# Designing a minibinder for an Ohtaekwangia DUF2716 protein

The target is a DUF2716 domain-containing protein from Ohtaekwangia.

Target sequence: MKIWTALTESECNEVWEKLHQHFSFPRIHTDKPLHKFSIRHIWGDENYIHDLERKALDILISITAPGEKVLALDWEHTCYRVDLRHHKENPKAENIFHIPFIPDGDYYIYLTEDFENVWFGHPWEETITVIGEKLMAATFNNLPEAFKE

Starting binder: MSEEEEKRKEFRRLKRKIYEIFPEIREAELAEFRRENPNPSEEEYEAFKEKLEKRMGKYMKEFKDLLKEELGL

Structure prediction before any mutation:
């Protein structure tokens, strides 16, 4: 069973095209509920970073069904489908995390296949935007320390 | 820990260190744009931001590729 599956060029082009249509990447424009969190303050504090990484994984898992994969995007680089639940259960996979949750100079995006829930990292605004009713609820129910202003 | 795991950790650490300087560069460039263009239209300001962010993204891609090559990833 493959935990991380690289998208083909065709799949990648289709996903990015749909992302542009739904959200006007890299500017977010959508009717869906969203909340934008500043992360400008985290870079000097490993505790913020570790907490955010752990909770992001748990949050994204919590809105998926068993066996459900999510899209993990890195703008202009290889993108993947990933089973985050099995990634968390495999200790070796924790050391090979292809797409980060925190935008450290790249646009990193995690989203459900139906484009209803999006974790959007913007490296230049220094923000993470959470889009979608399920993802917002899950995020506030397990709020990362970095998101508490 | 395997050799590959060590290289990946080092890659991420170095990338973050390089990234840390870009927000300050972005703010400096935006400030300079506002000095040179004291009353820009919203379209003009947004176009400049988009161009600047695209340029910074290109530099990060180049640094990321260079770091991978240097680390043997």

Nothing here was measured: all structures and outcomes are computed predictions.

## Y19W and F22L

Against the starting baseline, Y19W with F22L is computed to be negative for binding. On the binder's first helix, W19 keeps the tyrosine's packing partners but loses its hydrogen bond to the target's P123 backbone. L22 still touches target W124, while binder M60 no longer does. Either mutation could be responsible.

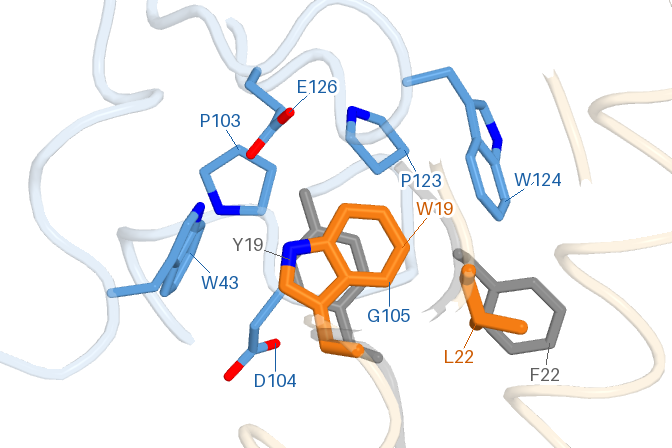
Y19W and F22L near target W43, P123 and W124, with old side chains gray, new ones orange and target residues blue. The close-ups each come from a single predicted structure, whose polar contacts are dashed; the description keeps to bonds found in a majority of the models.

## E46N and G57T

Given E46N and G57T on the second helix, predicted binding rises sharply. Glycine offered almost nothing, whereas T57 packs against target W75 and Y107 and hydrogen-bonds to W124. Threonine's methyl and hydroxyl plausibly suit this aromatic patch. N46 trades a salt bridge with target R27 for packing, and its contribution can't be separated out. This design becomes the baseline.

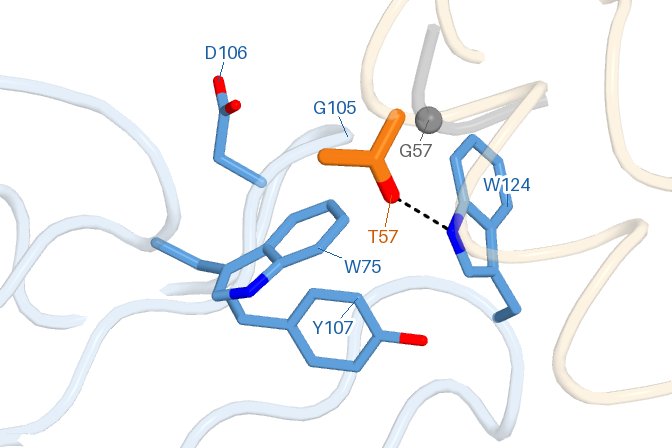
G57T beside target W75, Y107 and W124.

## E50D and E53D

When E50D and E53D are introduced, the modelled complex is tighter. Both shorten a second-helix side chain while keeping its charge. D50 stays against target P26 and adds a salt bridge to R27. D53 retains the packing and backbone hydrogen bond with target W124 and also meets H122. Shorter acids seem to fit here, and both carry forward.

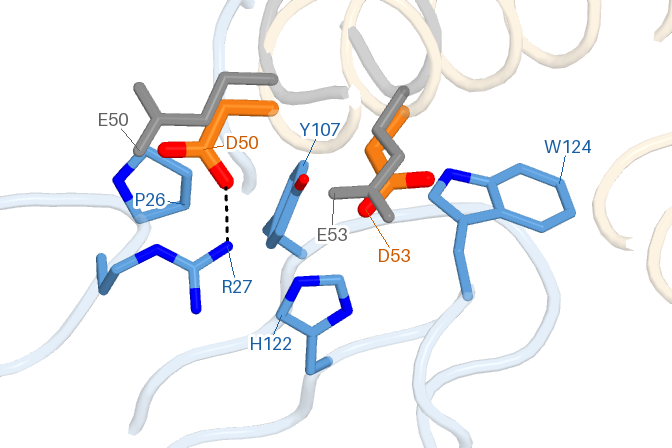
E50D and E53D with target P26, R27, H122 and W124.

## R16K and F22G

R16K with F22G is computed to be flat for binding, so the baseline stands. K16 swaps arginine's packing on target W43 and salt bridge to target E46 for a hydrogen bond to the W43 backbone. G22 all but loses touch with W124. Binder K64 picks up target D104 and Y108 as K15 sheds contacts, which may compensate.

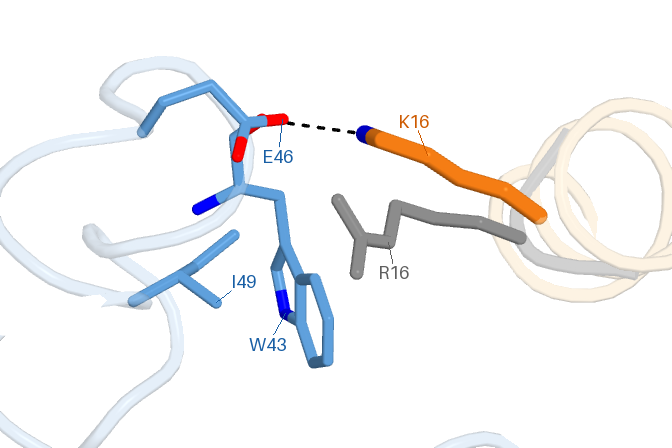
R16K near target W43 and E46.

## E5R and K54A

Predicted binding drops with E5R and K54A, and neither is kept. Position 5 had no stable contact, and arginine only grazes target A93. The likelier cost is at 54: lysine's long hydrocarbon stem lay against target P26 and W75, which alanine doesn't reach. Nearby D50, D53 and T57 lose some packing too.

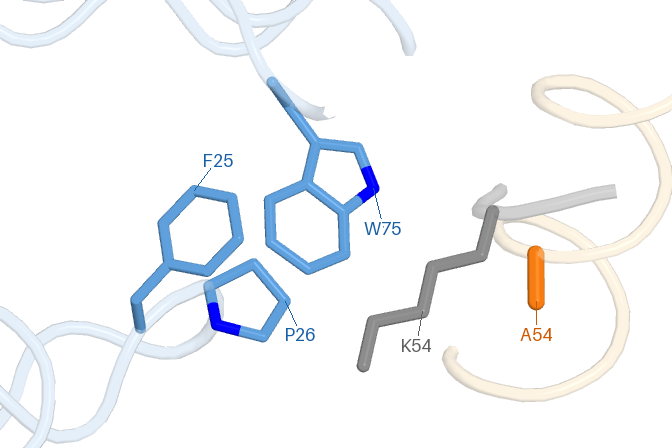
K54A with target F25, P26 and W75.

## N46F and D50L

With N46F and D50L, the modelled complex is much weaker than the baseline. Both hydrophobic replacements touch target P26, but leucine cannot make the salt bridge to R27. Binder D53 also loses its H122 contact and backbone hydrogen bond with W124. Extra greasy surface looks like a poor trade for those polar interactions.

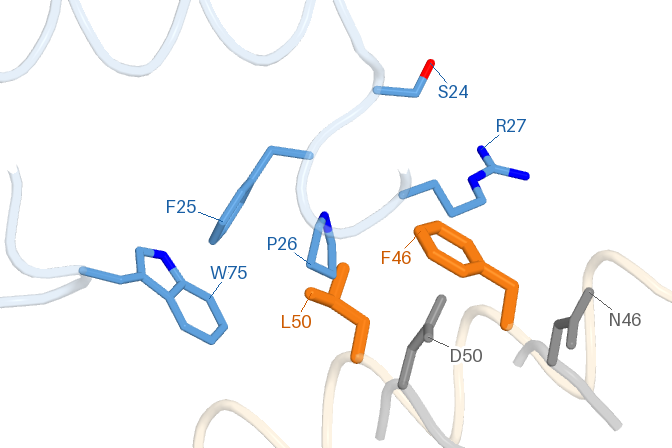
N46F and D50L beside target P26 and R27.

## F22I and D50E

F22I plus D50E comes out negative for predicted binding. I22 still packs against target W124. E50 keeps its charge and P26 contact yet loses the bridge to target R27, which pairs with binder E43 instead. That suggests length matters at 50, although F22I may contribute. Both are discarded.

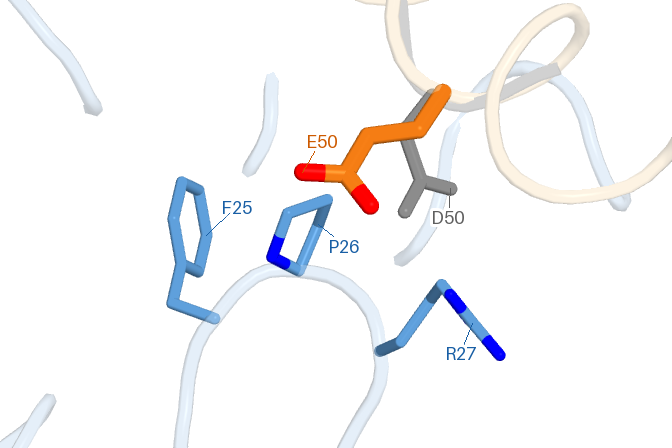
D50E near target F25, P26 and R27.

## R26A and K58F

Given R26A and K58F, predicted binding falls far below the baseline. Binder R26, on the first helix, lay against target W124, and K58, on the second, against W75. Neither replacement holds a steady contact. Long, flexible side chains apparently reach these tryptophans where a methyl or a rigid ring does not.

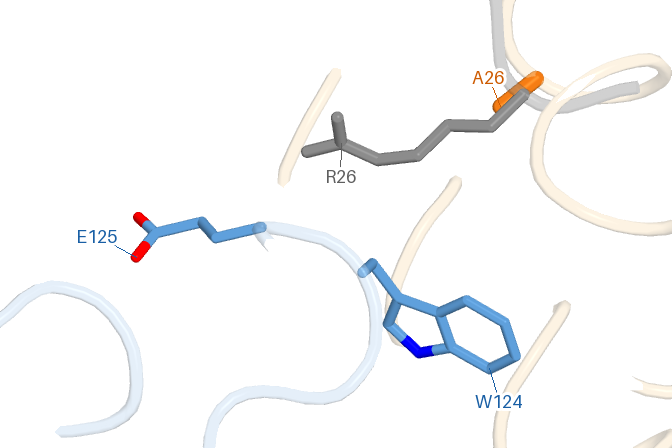
R26A beside target W124 and E125.

## Y19Q and K64H

Introducing Y19Q and K64H makes the modelled complex weaker, so the baseline is unchanged. Q19 hydrogen-bonds to the target backbone at G105 and P123 but gives up packing on W124. H64, shorter and mostly neutral, loses lysine's salt bridges to target D74 and D106. This design can't tell us which loss matters.

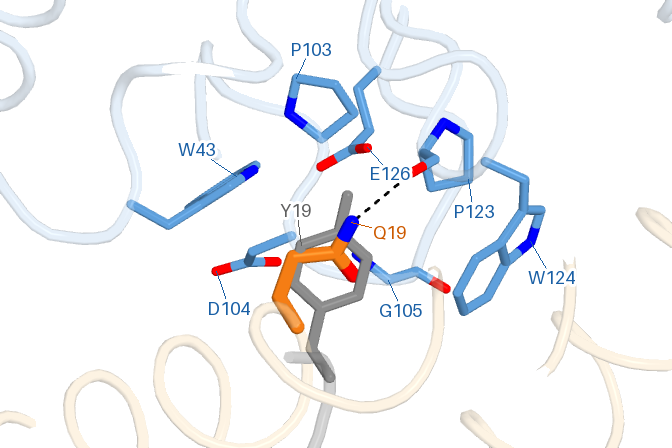
Y19Q among target W43, D104, G105, P123 and W124.

## K61F and K64R

K61F with K64R is computed to be strongly negative for binding and is dropped. K61, late in the second helix, formed salt bridges with target D74 and D106 and a hydrogen bond to the W75 backbone. Phenylalanine merely packs against H77 and D106. R64 keeps the D74 bridge but loses D106. Leaving target D106 without either partner is a plausible cost.

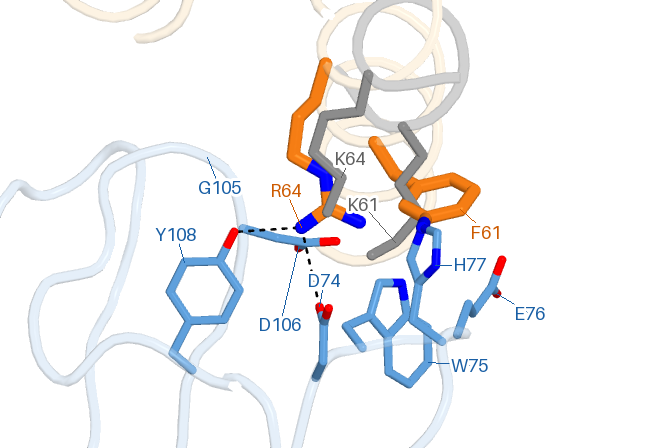
K61F and K64R with target D74, W75, H77 and D106.

## N46P and K64E

Predicted binding stays level with N46P and K64E, and the baseline is retained. P46 scarcely meets target R27, while E64 replaces salt bridges with a like charge near target D106. The contacts don't readily explain this tolerance, though binder E43 gains a bridge to R27. Positive charge at 64 appears dispensable here.

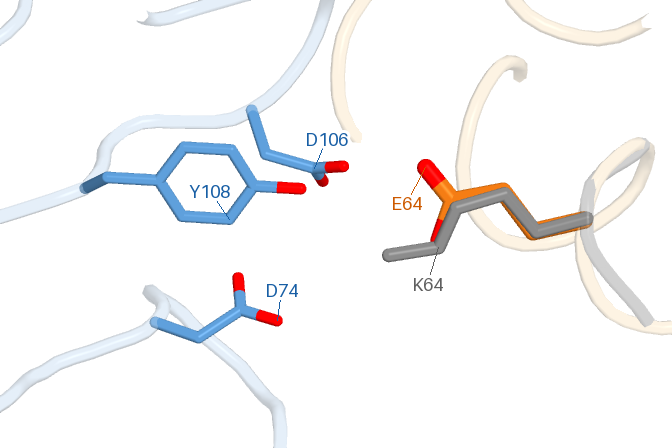
K64E near target D74, D106 and Y108.

## D50M and D53S

When D50M and D53S go in, the modelled complex is far weaker. M50 touches target P26 but cannot pair with R27. S53 keeps the backbone hydrogen bond with W124 while losing the packing on it and H122. The binder also shifts position, hinting that these aspartates help seat the second helix. Both aspartates stay.

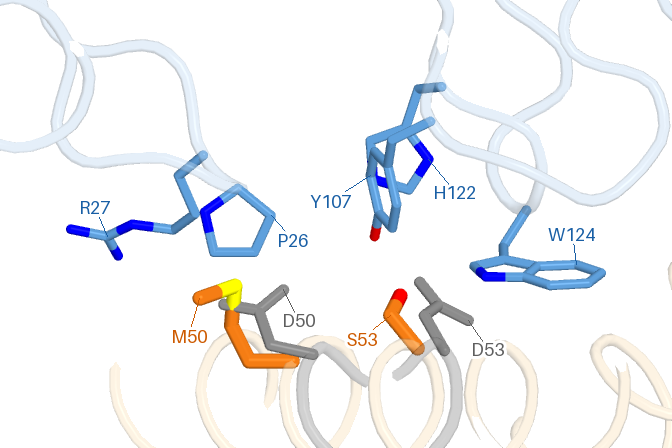
D50M and D53S with target P26, R27, H122 and W124.

## P23M and D53T

Against the baseline, P23M with D53T is strongly negative for predicted binding. On the first helix, M23 packs against target E126, which proline only brushed. T53 still touches W124 but loses that backbone hydrogen bond and the H122 contact. I suspect the branched threonine fits poorly, though the mutations aren't separated.

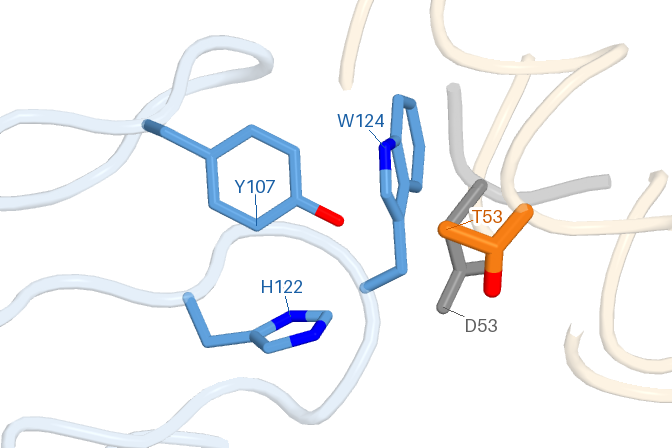
D53T beside target Y107, H122 and W124.

## F22V and K49R

With F22V and K49R, predicted binding drops steeply, and neither is kept. V22 still contacts target W124, and R49, like the lysine, sits near the like-charged target R27. Binder D53 loses H122, and K15 its hydrogen bond to the D104 backbone. The mutated residues' own contacts don't explain a fall this large.

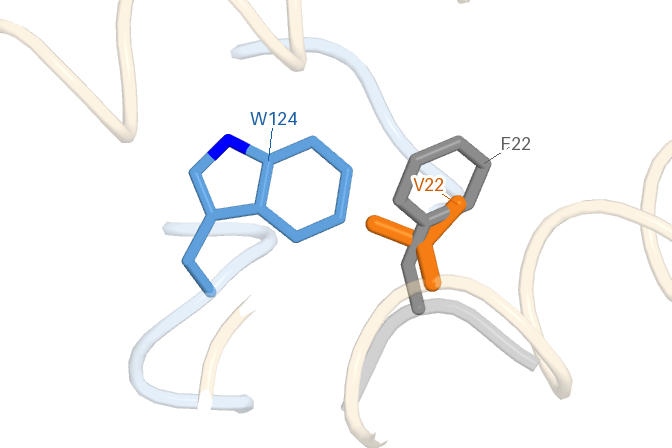
F22V next to target W124.

## N46E and D53T

N46E with D53T gives a much weaker complex in the prediction, and the baseline holds. Binder N46 had packed on target R27, and D53 on H122 and W124. The binder can no longer be placed reliably, so there are no new contacts to read. D53T is again a suspect, but it hasn't been tested alone.

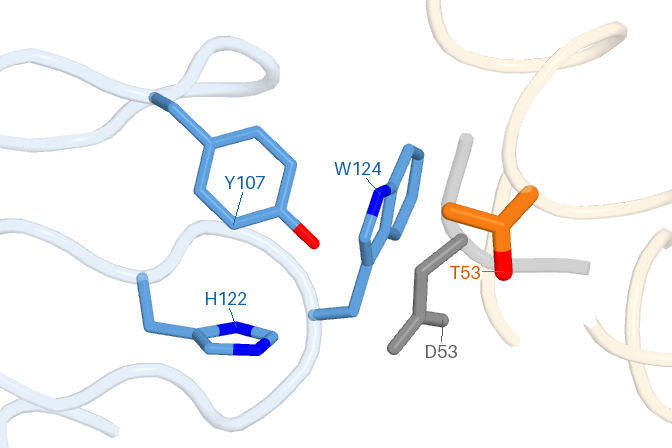
D53T with target Y107, H122 and W124.

## K15Q and T57I

K15Q plus T57I is computed to be far worse for binding than the baseline. On the first helix, Q15 hydrogen-bonds to target D104 but loses the salt bridges to D104 and D106. I57 packs among target W75, Y107 and W124, yet has no hydroxyl to bond with W124. Both give up polar interactions, so either could account for the loss.

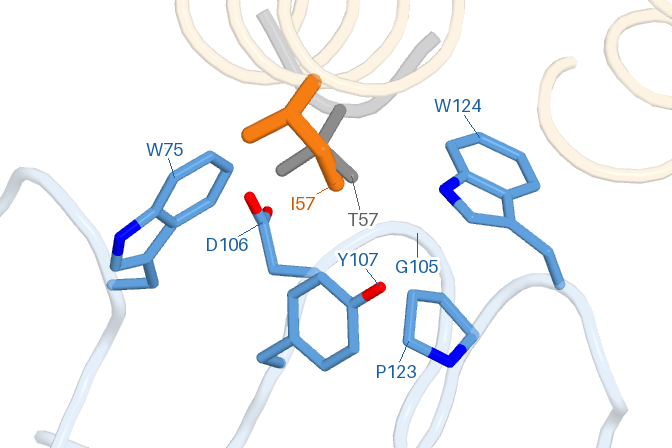
T57I among target W75, Y107 and W124.

## Y19Q and P23L

Given Y19Q and P23L, predicted binding rises, and both are kept. Q19 preserves the hydrogen bond to the target's P123 backbone and packs on D104 and W124. One turn along, L23 adds packing against W124 and E126, and binder R16 gains a salt bridge to E126. Replacing proline may also steady the helix. Y19Q lost ground when paired with K64H, so its partner seems to matter.

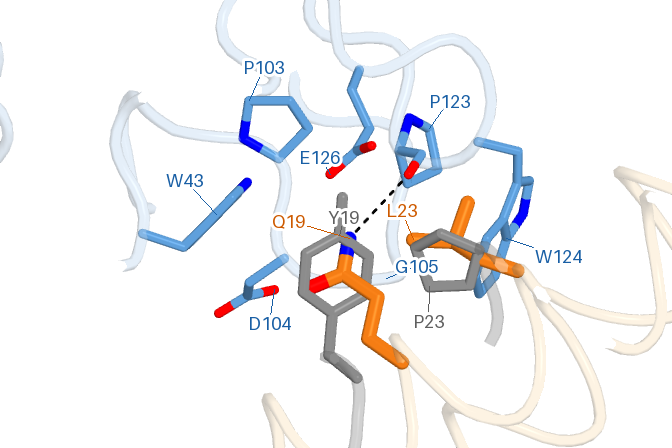
Y19Q and P23L with target D104, P123, W124 and E126.

## What this target wants

The best design carries Y19Q, P23L, E46N, E50D, E53D and G57T. It has a confidently modelled interface and is predicted to bind far better than the start.

Final binder: MSEEEEKRKEFRRLKRKIQEIFLEIREAELAEFRRENPNPSEEEYNAFKDKLDKRMTKYMKEFKDLLKEELGL

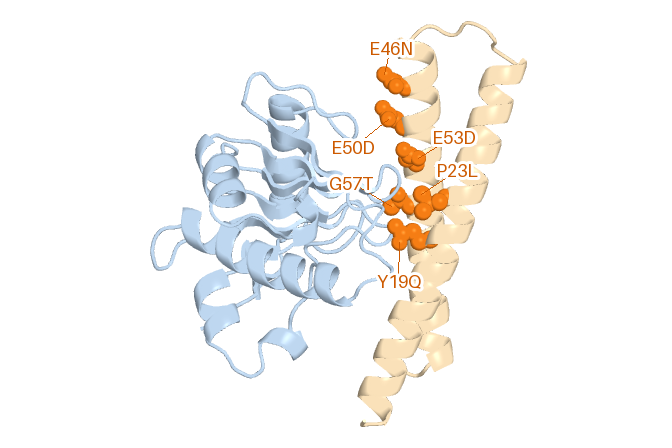
The whole final complex, with the target pale blue, the binder pale orange and changed side chains as orange spheres.

The predictions favor surrounding target W124 from both helices, using binder Q19, F22, L23, R26, D53, M56, T57 and M60. Position 57 seems to want a small side chain that both packs and hydrogen-bonds, as threonine does. At 19, glutamine can supply the bond to the target's P123 backbone when accompanied by leucine at 23.

They also favor aspartate at binder 50, facing target R27, and at 53, against H122 and W124. Every design replacing either aspartate fared worse. Long side chains at binder 26, 54 and 58 suit the target's tryptophans, and lysines at 15 and 61 suit its acidic D74, D104 and D106. Binder positions 22, 46 and 64 are less clear, since each tolerated one drastic change while other substitutions came with losses.

The changes to avoid are trimming those long side chains to alanine and trading salt bridges or hydrogen bonds for hydrophobic bulk, especially at binder 50, 57 and 61. Because the mutations came in pairs, each single-position preference remains an inference.